# Antibody Fv variants against a Rhodospirillaceae aminotransferase

The target was a probable branched-chain-amino-acid aminotransferase from a Rhodospirillaceae bacterium, possibly a single domain of it.

Target sequence: MSTARYSMLSQVDDWSSGAAWVDGKFVPAGLAAVSVFDWGFTRSDVTYDVVHVWRGQFFRLADHISRFRRSVAGLRMELRLSDIELSEILHGCVRRSGLRDAYVAMILTRGEPNPKWPKRLPSAFKGSNKLVC

Starting Fv, numbered sequentially along each chain: VH: DVQLQESGPSLVKPSQTLSLTCSVTGDSDSPLLSSWIRKFPGNRLEYMGYVFYDGSTYYNPSLKSRISITRDTSKNQYYLDLNSVTTEDTATYYCANVSFKYWGQGTLVTVSA VL: DIVLTQSPATLSVTPGNSVSLSCRASQSIDFYLHWYQQKSHESPRLLIKYADTLMSGIPSRFRGRGRGTRFRLSINSVETEDFGMYFCQQAESTNLTFGGGTKLEIK

Predicted structure:
């Protein structure tokens, strides 16, 4: 029946529509999520850069990473990865997806506030910035 | 877990090419890029370079005219060629992934006539 | 090239005491500094990434701090297994460079 086919499809990881890297882990794109309490969602405190993949190759990846870092610095966030490590993550997303023609986004949000965040400083963020790819 | 292992000759004559292989085995969260590092007598470490996914390379400028790093994705192996060696190239050679979390055991290469 | 100067070259300590190792960069490297331990006949072991992030499996007695040009590695209550060489390494530029090392030895 139709319901049984939905259940079977929902139980199989589907990497074919894309892959993401969230919270230090690769996940199928359909399972990628950020908390609704992330300031990237609640305050639009987020930046990103998108790079084209054509025939399995990134187009101008170094230039896109450089632009992404300038945007991150402009928002006074910290990306605690080297360019090479970031490149490994991006290639990991492409490899797991099996896609040869794609767009891959590098996204950095302010993240969720630390639970011990001082109440009298509501605009001040204390927590870790969150990379989503 | 991921394991890296260097292999190749332990003795090379001056003016020849030093050729080493880094074999990568085990599961990883992402495709590893392996790089080469060497340690000279006297404990000085030198980063040598890597090869990127598209075949492009980064080489330490001090080695640029003599170094070649390549990979075989089907064998999950990385190769170091260092041309025109001298006794000053005597060192322990390591491969490591570019995040430096995983290192090979190292292989001592002596350059001697 | 970004030059990393480690001091002291040798540090003698009695087990149980605490030590601090210095790494100074010739120009700002922000937080892009890593610390390694290397014991005789072993490969380098990554202890700390990005100045202060302790790697999984590394004892909490190791602590890194610093930003810009001055960095320190602290070992609280040194244990006998901690003796060996310690290297800092910058990852701010693609031309990665290492410090000259500090030897931690028993007093």
């Amino acid at each position: 029946m139709s319901t049984a086919r939905y259940s079977m499809l929902s139980q199989v990881d589907d990497w074919s529509s894309g892959a993401a890297w969230v919270d230090g882990k690769f996940v199928p794109a359909g399972l990628a999520a950020v908390s609704v309490f992330d300031w990237g969602f609640t305050r639009s405190d987020v930046t990103y850069d998108v790079v084209h993949v054509w025939r399995g190759q990134f187009f101008r990846l170094a230039d896109h990473i450089s632009r992404f870092r300038r945007s991150v610095a402009g928002l006074r966030m910290e990306l605690r990865l080297s360019d090479i490590e970031l490149s490994e993550i991006l290639h990991g997303c492409v490899r797991r997806s099996g896609l040869r023609d794609a767009y891959v986004a590098m996204i950095l949000t302010r993240g969720e506030p630390n639970p011990k965040w001082p109440k009298r400083l509501p605009s001040a963020f204390k927590g870790s910035n969150k990379l989503v790819c | 877990d991921v394991q890296l292992q260097e292999s190749g000759p332990s003795l090379v004559k001056p003016s020849q090419t030093l050729s080493l292989t880094c074999s990568v085995t085990g599961d990883s969260d992402s495709p590893l890029l392996s790089s080469w590092i060497r340690k000279f007598p006297g404990n000085r470490l030198e980063y040598m370079g890597y090869v990127f996914y598209d075949g492009s390379t980064y080489y330490n400028p001090s080695l640029k005219s003599r170094i070649s790093i390549t990979r075989d994705t089907s064998k999950n192996q990385y190769y170091l060629d260092l041309n025109s060696v001298t006794t000053e190239d005597t060192a322990t050679y390591y491969c490591a992934n570019v995040s430096f979390k995983y290192w090979g055991q190292g292989t001592l290469v002596t350059v001697s006539a | 090239d970004i030059v990393l100067t480690q001091s002291p070259a040798t540090l003698s300590v009695t087990p149980g005491n605490s030590v601090s190792l210095s790494c100074r960069a010739s120009q700002s490297i922000d937080f892009y500094l890593h610390w390694y331990q290397q014991k005789s006949h072993e490969s380098p072991r990554l202890l700390i990434k990005y100045a202060d992030t302790l790697m999984s499996g590394i004892p909490s007695r190791f602590r890194g701090r610093g930003r810009g040009t001055r960095f320190r590695l602290s070992i609280n209550s040194v244990e006998t297994e901690d003796f060996g060489m310690y290297f800092c390494q910058q990852a701010e530029s693609t031309n990665l460079t290492f410090g000259g090392g500090t030897k931690l030895e028993i007093k």

All structures, and every gain, loss or lack of change in binding, were computed rather than measured.

## Candidate 1

Heavy Leu33→Trp and light Phe31→Pro gave a candidate expected to be a much weaker binder than its parent, the starting design. Heavy Leu33 had rested against helical target Glu88 and hydrogen-bonded to it through the backbone, while light Phe31 had covered the target loop at Glu78, Leu79 and Arg80. The variant could not be placed reliably. Tryptophan may have crowded the helix, or proline may have offered the loop too little surface.

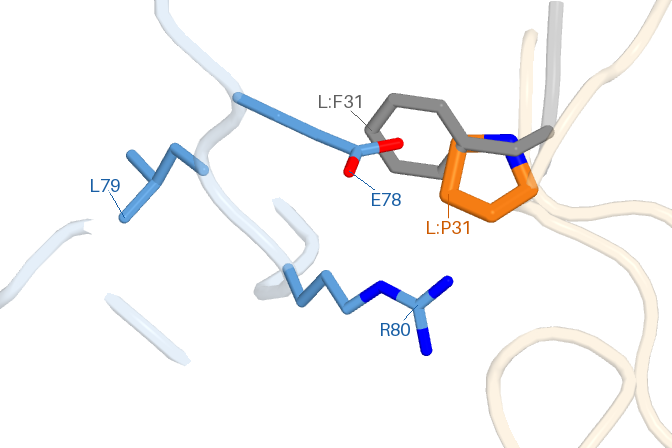
Light Phe31→Pro near target Glu78, Leu79 and Arg80, with the old side chain gray, the new one orange and target residues blue. Only one of the repeated predictions is pictured each time, with dashes for its possible hydrogen bonds; a bond that most other predictions lack is treated as absent in the text.

## Candidate 2

With heavy Ser28→Gly, heavy Tyr53→Val and light Tyr50→Arg, the Fv was expected to bind far more weakly. Both heavy residues had only grazed the target. Light Tyr50, however, had lain against target Arg80 and Leu81 and hydrogen-bonded to Arg80, Glu85 and the Ser82 backbone. No dependable complex emerged, perhaps because arginine removed that ring and brought positive charge close to target Arg80.

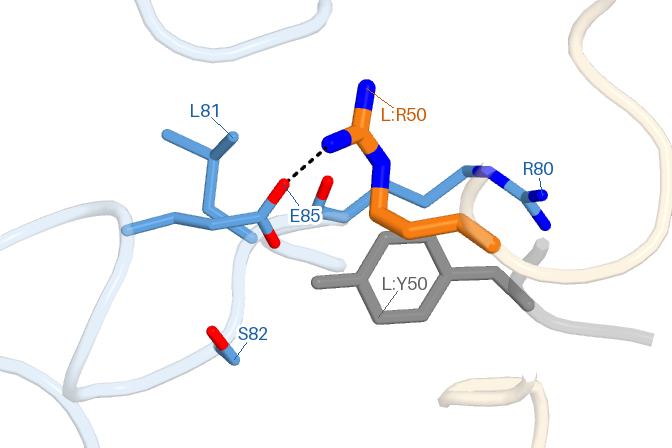
Light Tyr50→Arg beside target Arg80, Leu81, Ser82 and Glu85.

## Candidate 3

Heavy Ser30→Asp, heavy Tyr53→Gln and light Tyr50→Lys were expected to make a much weaker binder. The heavy positions had been peripheral in the parent, and the variant's binding mode was uncertain. Lysine at light 50 could in principle pair with target Glu85, but light Lys49 already did so. Losing the tyrosine's flat face and hydroxyl was again a plausible cost.

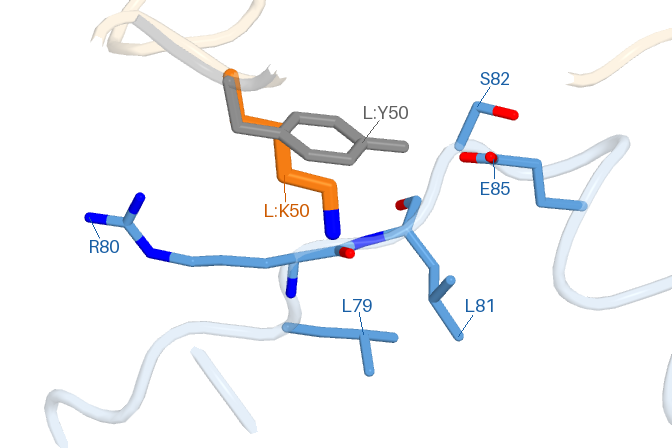
Light Tyr50→Lys, overlaid on the parent's pose, with target Leu79 to Ser82 and Glu85.

## Candidate 4

This candidate carried light Phe31→Trp and light Asp52→Asn and was expected to be a weaker binder. In the parent, light Asp52 formed a salt bridge with target Arg80, which light Phe31 also touched. Neutral asparagine cannot keep that charge pairing, and the larger ring may have fitted the loop poorly. Without a trustworthy pose, neither explanation could be checked.

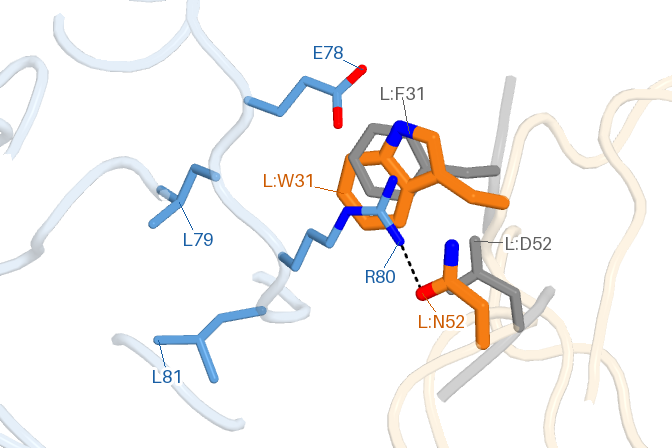
Light Phe31→Trp and light Asp52→Asn near target Glu78 to Leu81.

## Candidate 5

After heavy Asp29→Tyr and heavy Leu32→Arg, weaker binding was expected. Heavy Asp29 had made a backbone hydrogen bond to target Arg96, and heavy Leu32 had just brushed target Glu88. The new contacts could not be established. Removing an acid and adding a base near target Arg95 and Arg96 may have been unfavorable, as may the added bulk.

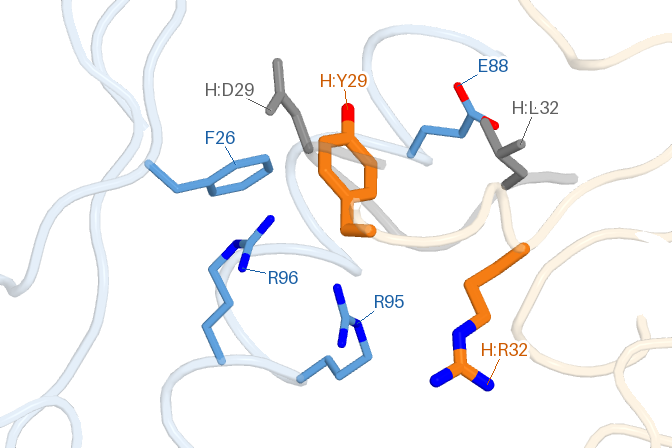
Heavy Asp29→Tyr and heavy Leu32→Arg, overlaid on the parent's pose, with target Phe26, Glu88, Arg95 and Arg96.

## Candidate 6

Heavy Ser30→Lys, heavy Val98→Phe, light Tyr32→Trp and light Tyr50→Leu together yielded what was expected to be a far weaker binder. Light Tyr32 had hydrogen-bonded to target Arg69 and the Leu79 backbone, and heavy Val98 had sat against target Ile84 and Glu88. The complex was poorly defined. Loss of both tyrosine hydroxyls offered one explanation, and crowding by phenylalanine another.

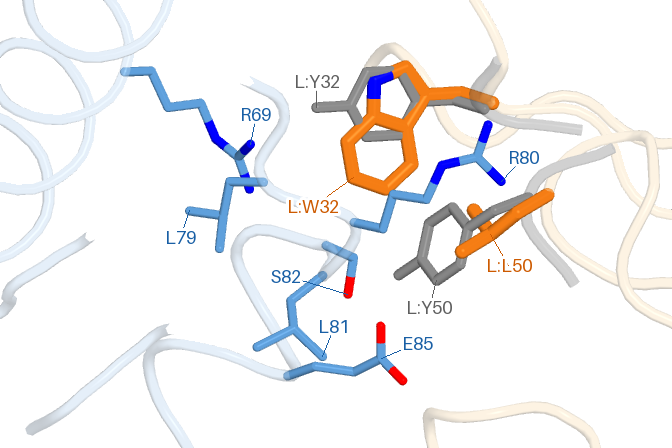
Light Tyr32→Trp and light Tyr50→Leu with target Arg69, Leu79 to Ser82 and Glu85.

## Candidate 7

Heavy Leu32→Asn and heavy Val98→Gly gave a candidate expected to be a stronger binder. Where leucine had scarcely reached target Glu88, asparagine settled against it and hydrogen-bonded to target Arg95. A small, neutral amide probably suited this charged helix face.

Glycine gave up most of valine's contact with target Ile84 and Glu88, but may have let the Fv seat differently: heavy Tyr53 now met target Arg95, light Leu96 reached target Ile84, and light Tyr50 gained a hydrogen bond to the target Arg80 backbone. The mutations' contributions could not be separated, and both were carried into the new parent.

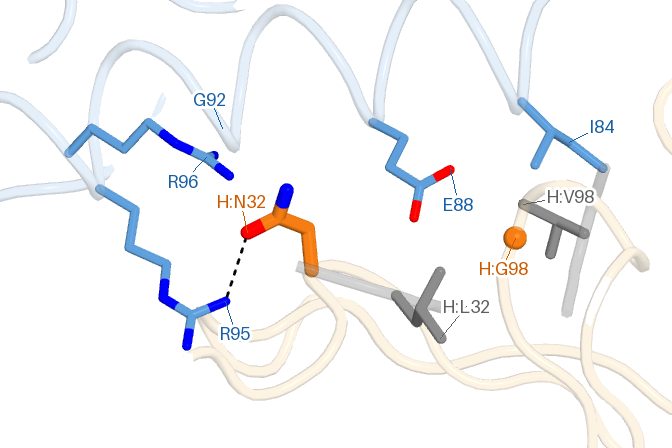
Heavy Leu32→Asn and heavy Val98→Gly near target Ile84, Glu88, Gly92, Arg95 and Arg96.

## Candidate 8

Heavy Tyr53→Arg, heavy Ser56→Gly, light Phe31→Asp and light Thr53→Glu were expected to weaken binding greatly. The parent's heavy Tyr53 leaned on target Arg95, and its light Thr53 hydrogen-bonded to target Arg80. The variant had no convincing placement. Like charges may have clashed, with the new arginine facing target Arg95 and the new aspartate near target Glu78.

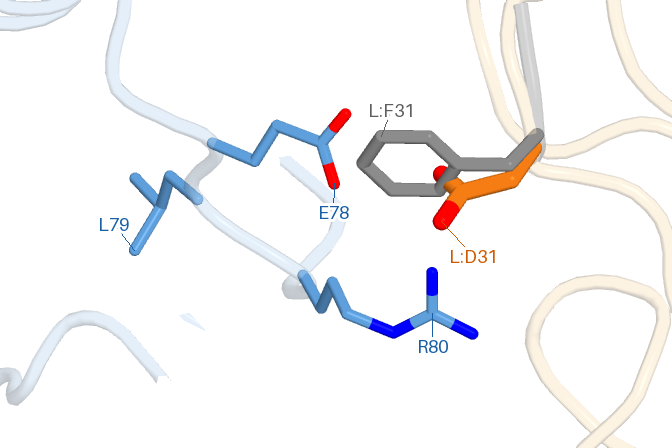
Light Phe31→Asp, overlaid on the parent's pose, beside target Glu78, Leu79 and Arg80.

## Candidate 9

Combining heavy Asn32→Leu with light Phe31→Asn produced a candidate expected to be a much weaker binder. Its orientation was unresolved, but leucine could not supply asparagine's hydrogen bond to target Arg95, and the light chain lost its ring over the target loop. Since the starting design had a defined interface with heavy Leu32, that reversal was probably not the whole explanation.

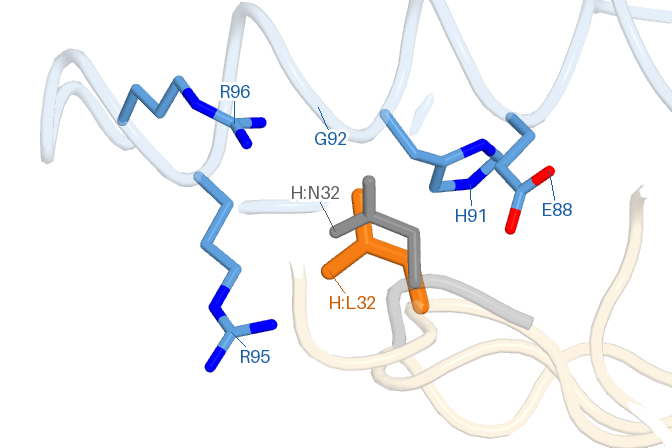
Heavy Asn32→Leu among target Glu88, His91, Gly92, Arg95 and Arg96.

## Candidate 10

With heavy Tyr50→Leu and heavy Asp54→Glu, a stronger binder was expected. Leucine kept tyrosine's contact with target Ile84, suggesting that either nonpolar surface could serve. Glutamate preserved the hydrogen bond to target His91 and also lay against that residue, plausibly through its extra length. Heavy Leu33 lost contact with target Ile84, and heavy Phe52 with target Glu88, so the contacts only partly explained the result. This candidate became the parent.

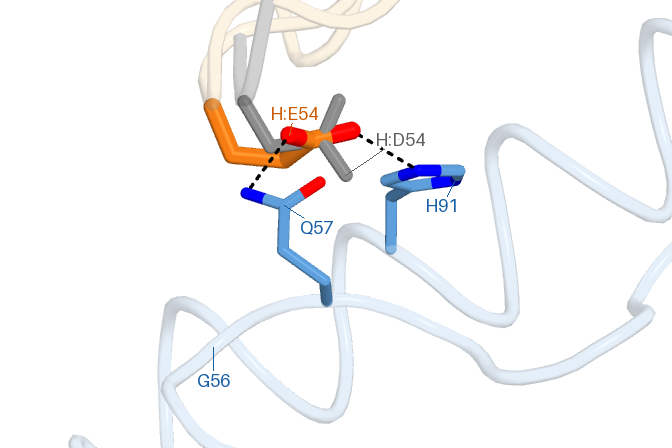
Heavy Asp54→Glu near target Gly56, Gln57 and His91.

## Candidate 11

Heavy Pro31→Ile, heavy Phe52→Ala, heavy Glu54→Asp and light Ala91→Ser made a candidate expected to be a far stronger binder. Isoleucine pressed against target Arg95, which proline had only skimmed. Alanine lost target Ser87 but still touched His91. The restored aspartate kept the hydrogen bond to target His91, met Gln57 and bonded to the Phe58 backbone. Light 91 remained marginal.

Heavy Asn32 also gained contact with target His91 and Gly92, and heavy Asp29 formed a salt bridge with target Arg95, although heavy Ser30 lost its backbone bond there. Removing the phenyl ring may have let the heavy loops approach more closely, where the shorter acid sufficed. No mutation was tested alone, and all four passed to the new parent.

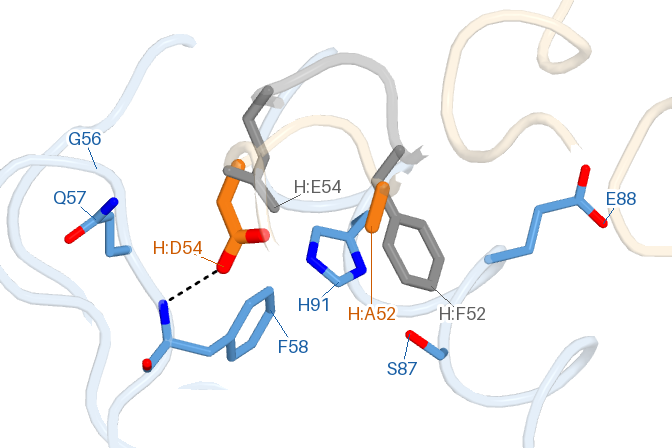
Heavy Glu54→Asp and heavy Phe52→Ala with target Gly56 to Phe58, Ser87, Glu88 and His91.

## Candidate 12

Light Phe31→Val, Lys49→Tyr, Asp52→Asn and Leu96→Val were together expected to give a much weaker binder. They removed the charges that had formed salt bridges with target Glu85 and Arg80, and shrank the side chains covering the target loop and Ile84. No reliable arrangement was found, and any of these losses could have contributed.

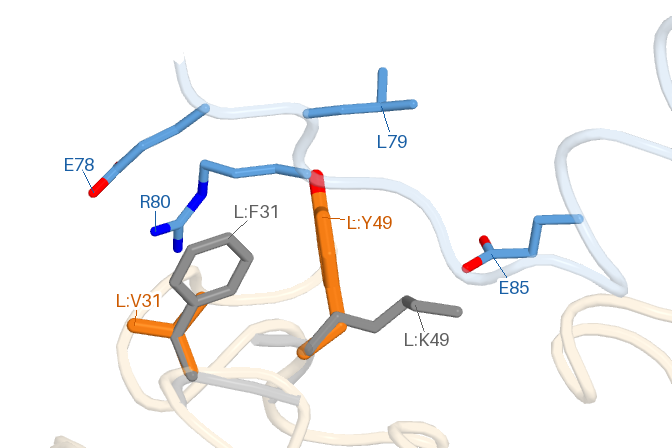
Light Phe31→Val and light Lys49→Tyr, overlaid on the parent's pose, with target Glu78 to Arg80 and Glu85.

## Candidate 13

The Fv bearing heavy Asp29→Leu, heavy Leu50→Tyr and light Thr94→Asn was expected to be a stronger binder. Heavy 29 gave up contact with target Phe26 and salt bridges to Arg95 and Arg96. Leucine instead lay along both arginines and made a backbone hydrogen bond to Arg96. Arginine offers a hydrocarbon stem as well as a charge, so covering it may have compensated for exposed ion pairs.

Heavy Tyr50 kept the contact with target Ile84, light Asn94 largely withdrew from it, and heavy Asn97 gained contact with target Glu88. Which mutation mattered most was unclear, and all three were retained in the next parent.

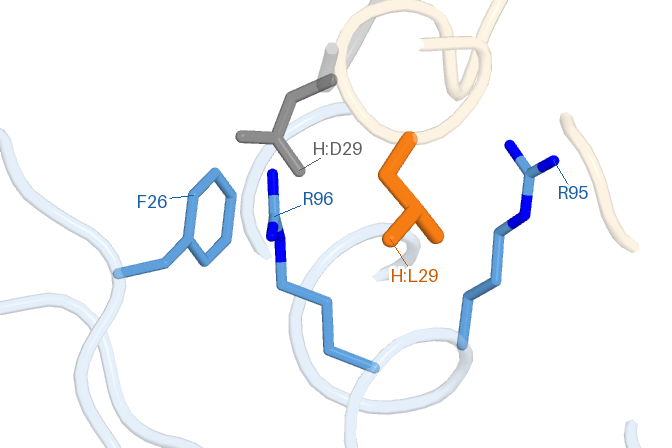
Heavy Asp29→Leu beside target Phe26, Arg95 and Arg96.

## Candidate 14

Heavy Leu33→Gly with light Ser91→Glu left a candidate expected to be a weaker binder. Glycine kept the backbone hydrogen bond to target Glu88 but lost leucine's side-chain contact with Ile84 and Glu88. Heavy Tyr47 also left target Ile84, and heavy Ser28 lost a bond to target Arg95. Light Glu91 gained a hydrogen bond to target Ser82, and heavy Tyr50 one to target Glu88, but these apparently did not offset the poorer nonpolar cover.

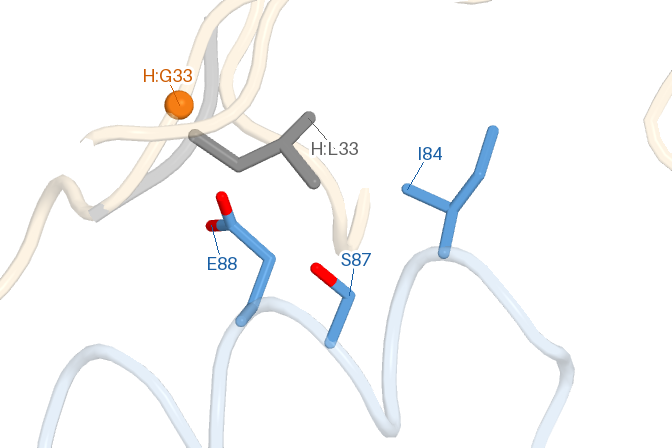
Heavy Leu33→Gly near target Ile84, Ser87 and Glu88.

## Candidate 15

For heavy Asn32→Trp and light Phe31→Leu, the expectation was a far weaker binder. Tryptophan still touched target Glu88, His91 and Gly92, but lay against Arg95 without asparagine's hydrogen bond. Heavy Ser28 and Leu29 lost their hold on target Arg95, although heavy Tyr53 gained a bond to it. Light Leu31 reached target Glu78 and Arg80 but missed Leu79. The large ring may have disturbed the polar network while leucine left the loop partly uncovered.

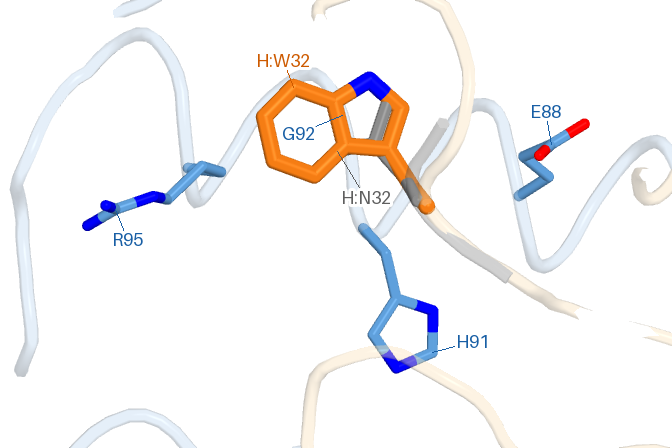
Heavy Asn32→Trp with target Glu88, His91, Gly92 and Arg95.

## Candidate 16

Heavy Leu29→Val, Ile31→Phe and Asp54→Arg were expected to make a much weaker binder. The original residues had engaged target Arg95 and Arg96 and linked His91 with the Phe58 backbone. The variant's position was too uncertain to read contacts from. Arginine probably could not replace aspartate as a hydrogen-bond acceptor, and valine may have been too short to cover the target arginines.

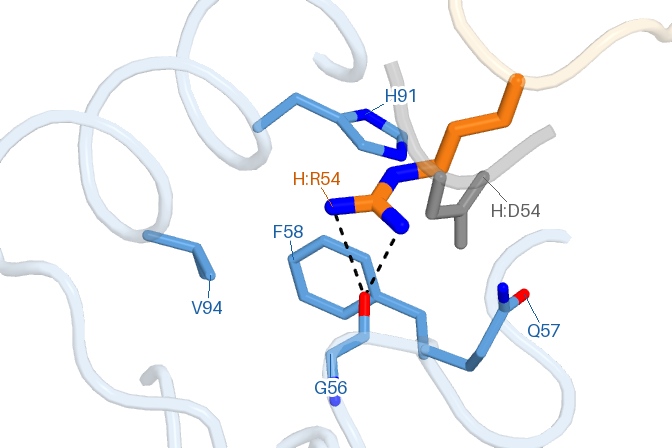
Heavy Asp54→Arg near target Gly56 to Phe58, His91 and Val94.

## The resulting design and what the predictions favored

Candidate 13 was the best overall, with a confidently modelled interface, and was expected to be a far stronger binder than the starting design. It differed by heavy Asp29→Leu, Pro31→Ile, Leu32→Asn, Phe52→Ala and Val98→Gly, and light Ala91→Ser and Thr94→Asn.

Final sequence: VH: DVQLQESGPSLVKPSQTLSLTCSVTGDSLSINLSSWIRKFPGNRLEYMGYVAYDGSTYYNPSLKSRISITRDTSKNQYYLDLNSVTTEDTATYYCANGSFKYWGQGTLVTVSA VL: DIVLTQSPATLSVTPGNSVSLSCRASQSIDFYLHWYQQKSHESPRLLIKYADTLMSGIPSRFRGRGRGTRFRLSINSVETEDFGMYFCQQSESNNLTFGGGTKLEIK

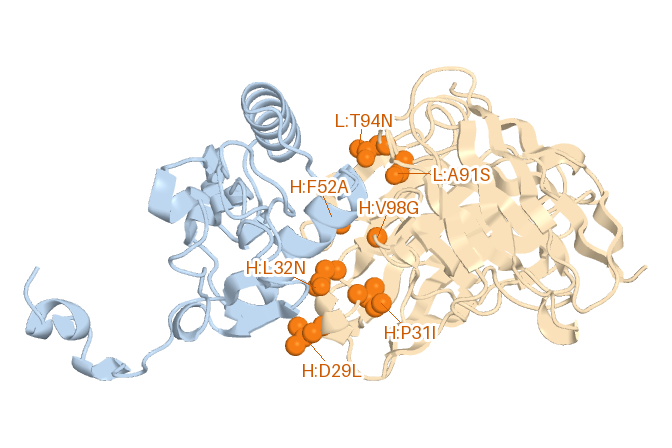
The final complex, with the target pale blue, the binder pale orange and side chains differing from the start as orange spheres.

Because mutations always came in groups, preferences at single positions remained inferences. At the target loop from Glu78 to Ser82, the predictions favored phenylalanine at light 31 and tyrosines at light 32 and 50. Complementary charges surrounded them: light Arg67 for target Glu78, light Asp52 for target Arg80 and light Lys49 for target Glu85. Every candidate that altered light 31 or 50 was expected to bind more weakly.

Along the target helix, the predictions favored nonpolar cover for Ile84 from heavy Leu33, heavy Tyr47, tyrosine or leucine at heavy 50, and light Leu96. Target Glu88 took hydrogen bonds from heavy Asn97 and nearby backbone groups. Small residues at heavy 52 and 98 accompanied gains, and an acid at heavy 54 suited target His91. Target Arg95 was hydrogen-bonded by heavy Ser28 and Asn32 and covered by heavy Leu29 and Tyr53.

The predictions argued against bulky replacements at heavy 32, 33 and 98, new positive charges near target His91 and Arg95, uncovering target Ile84, and removing the light chain's aromatic contacts or salt bridges.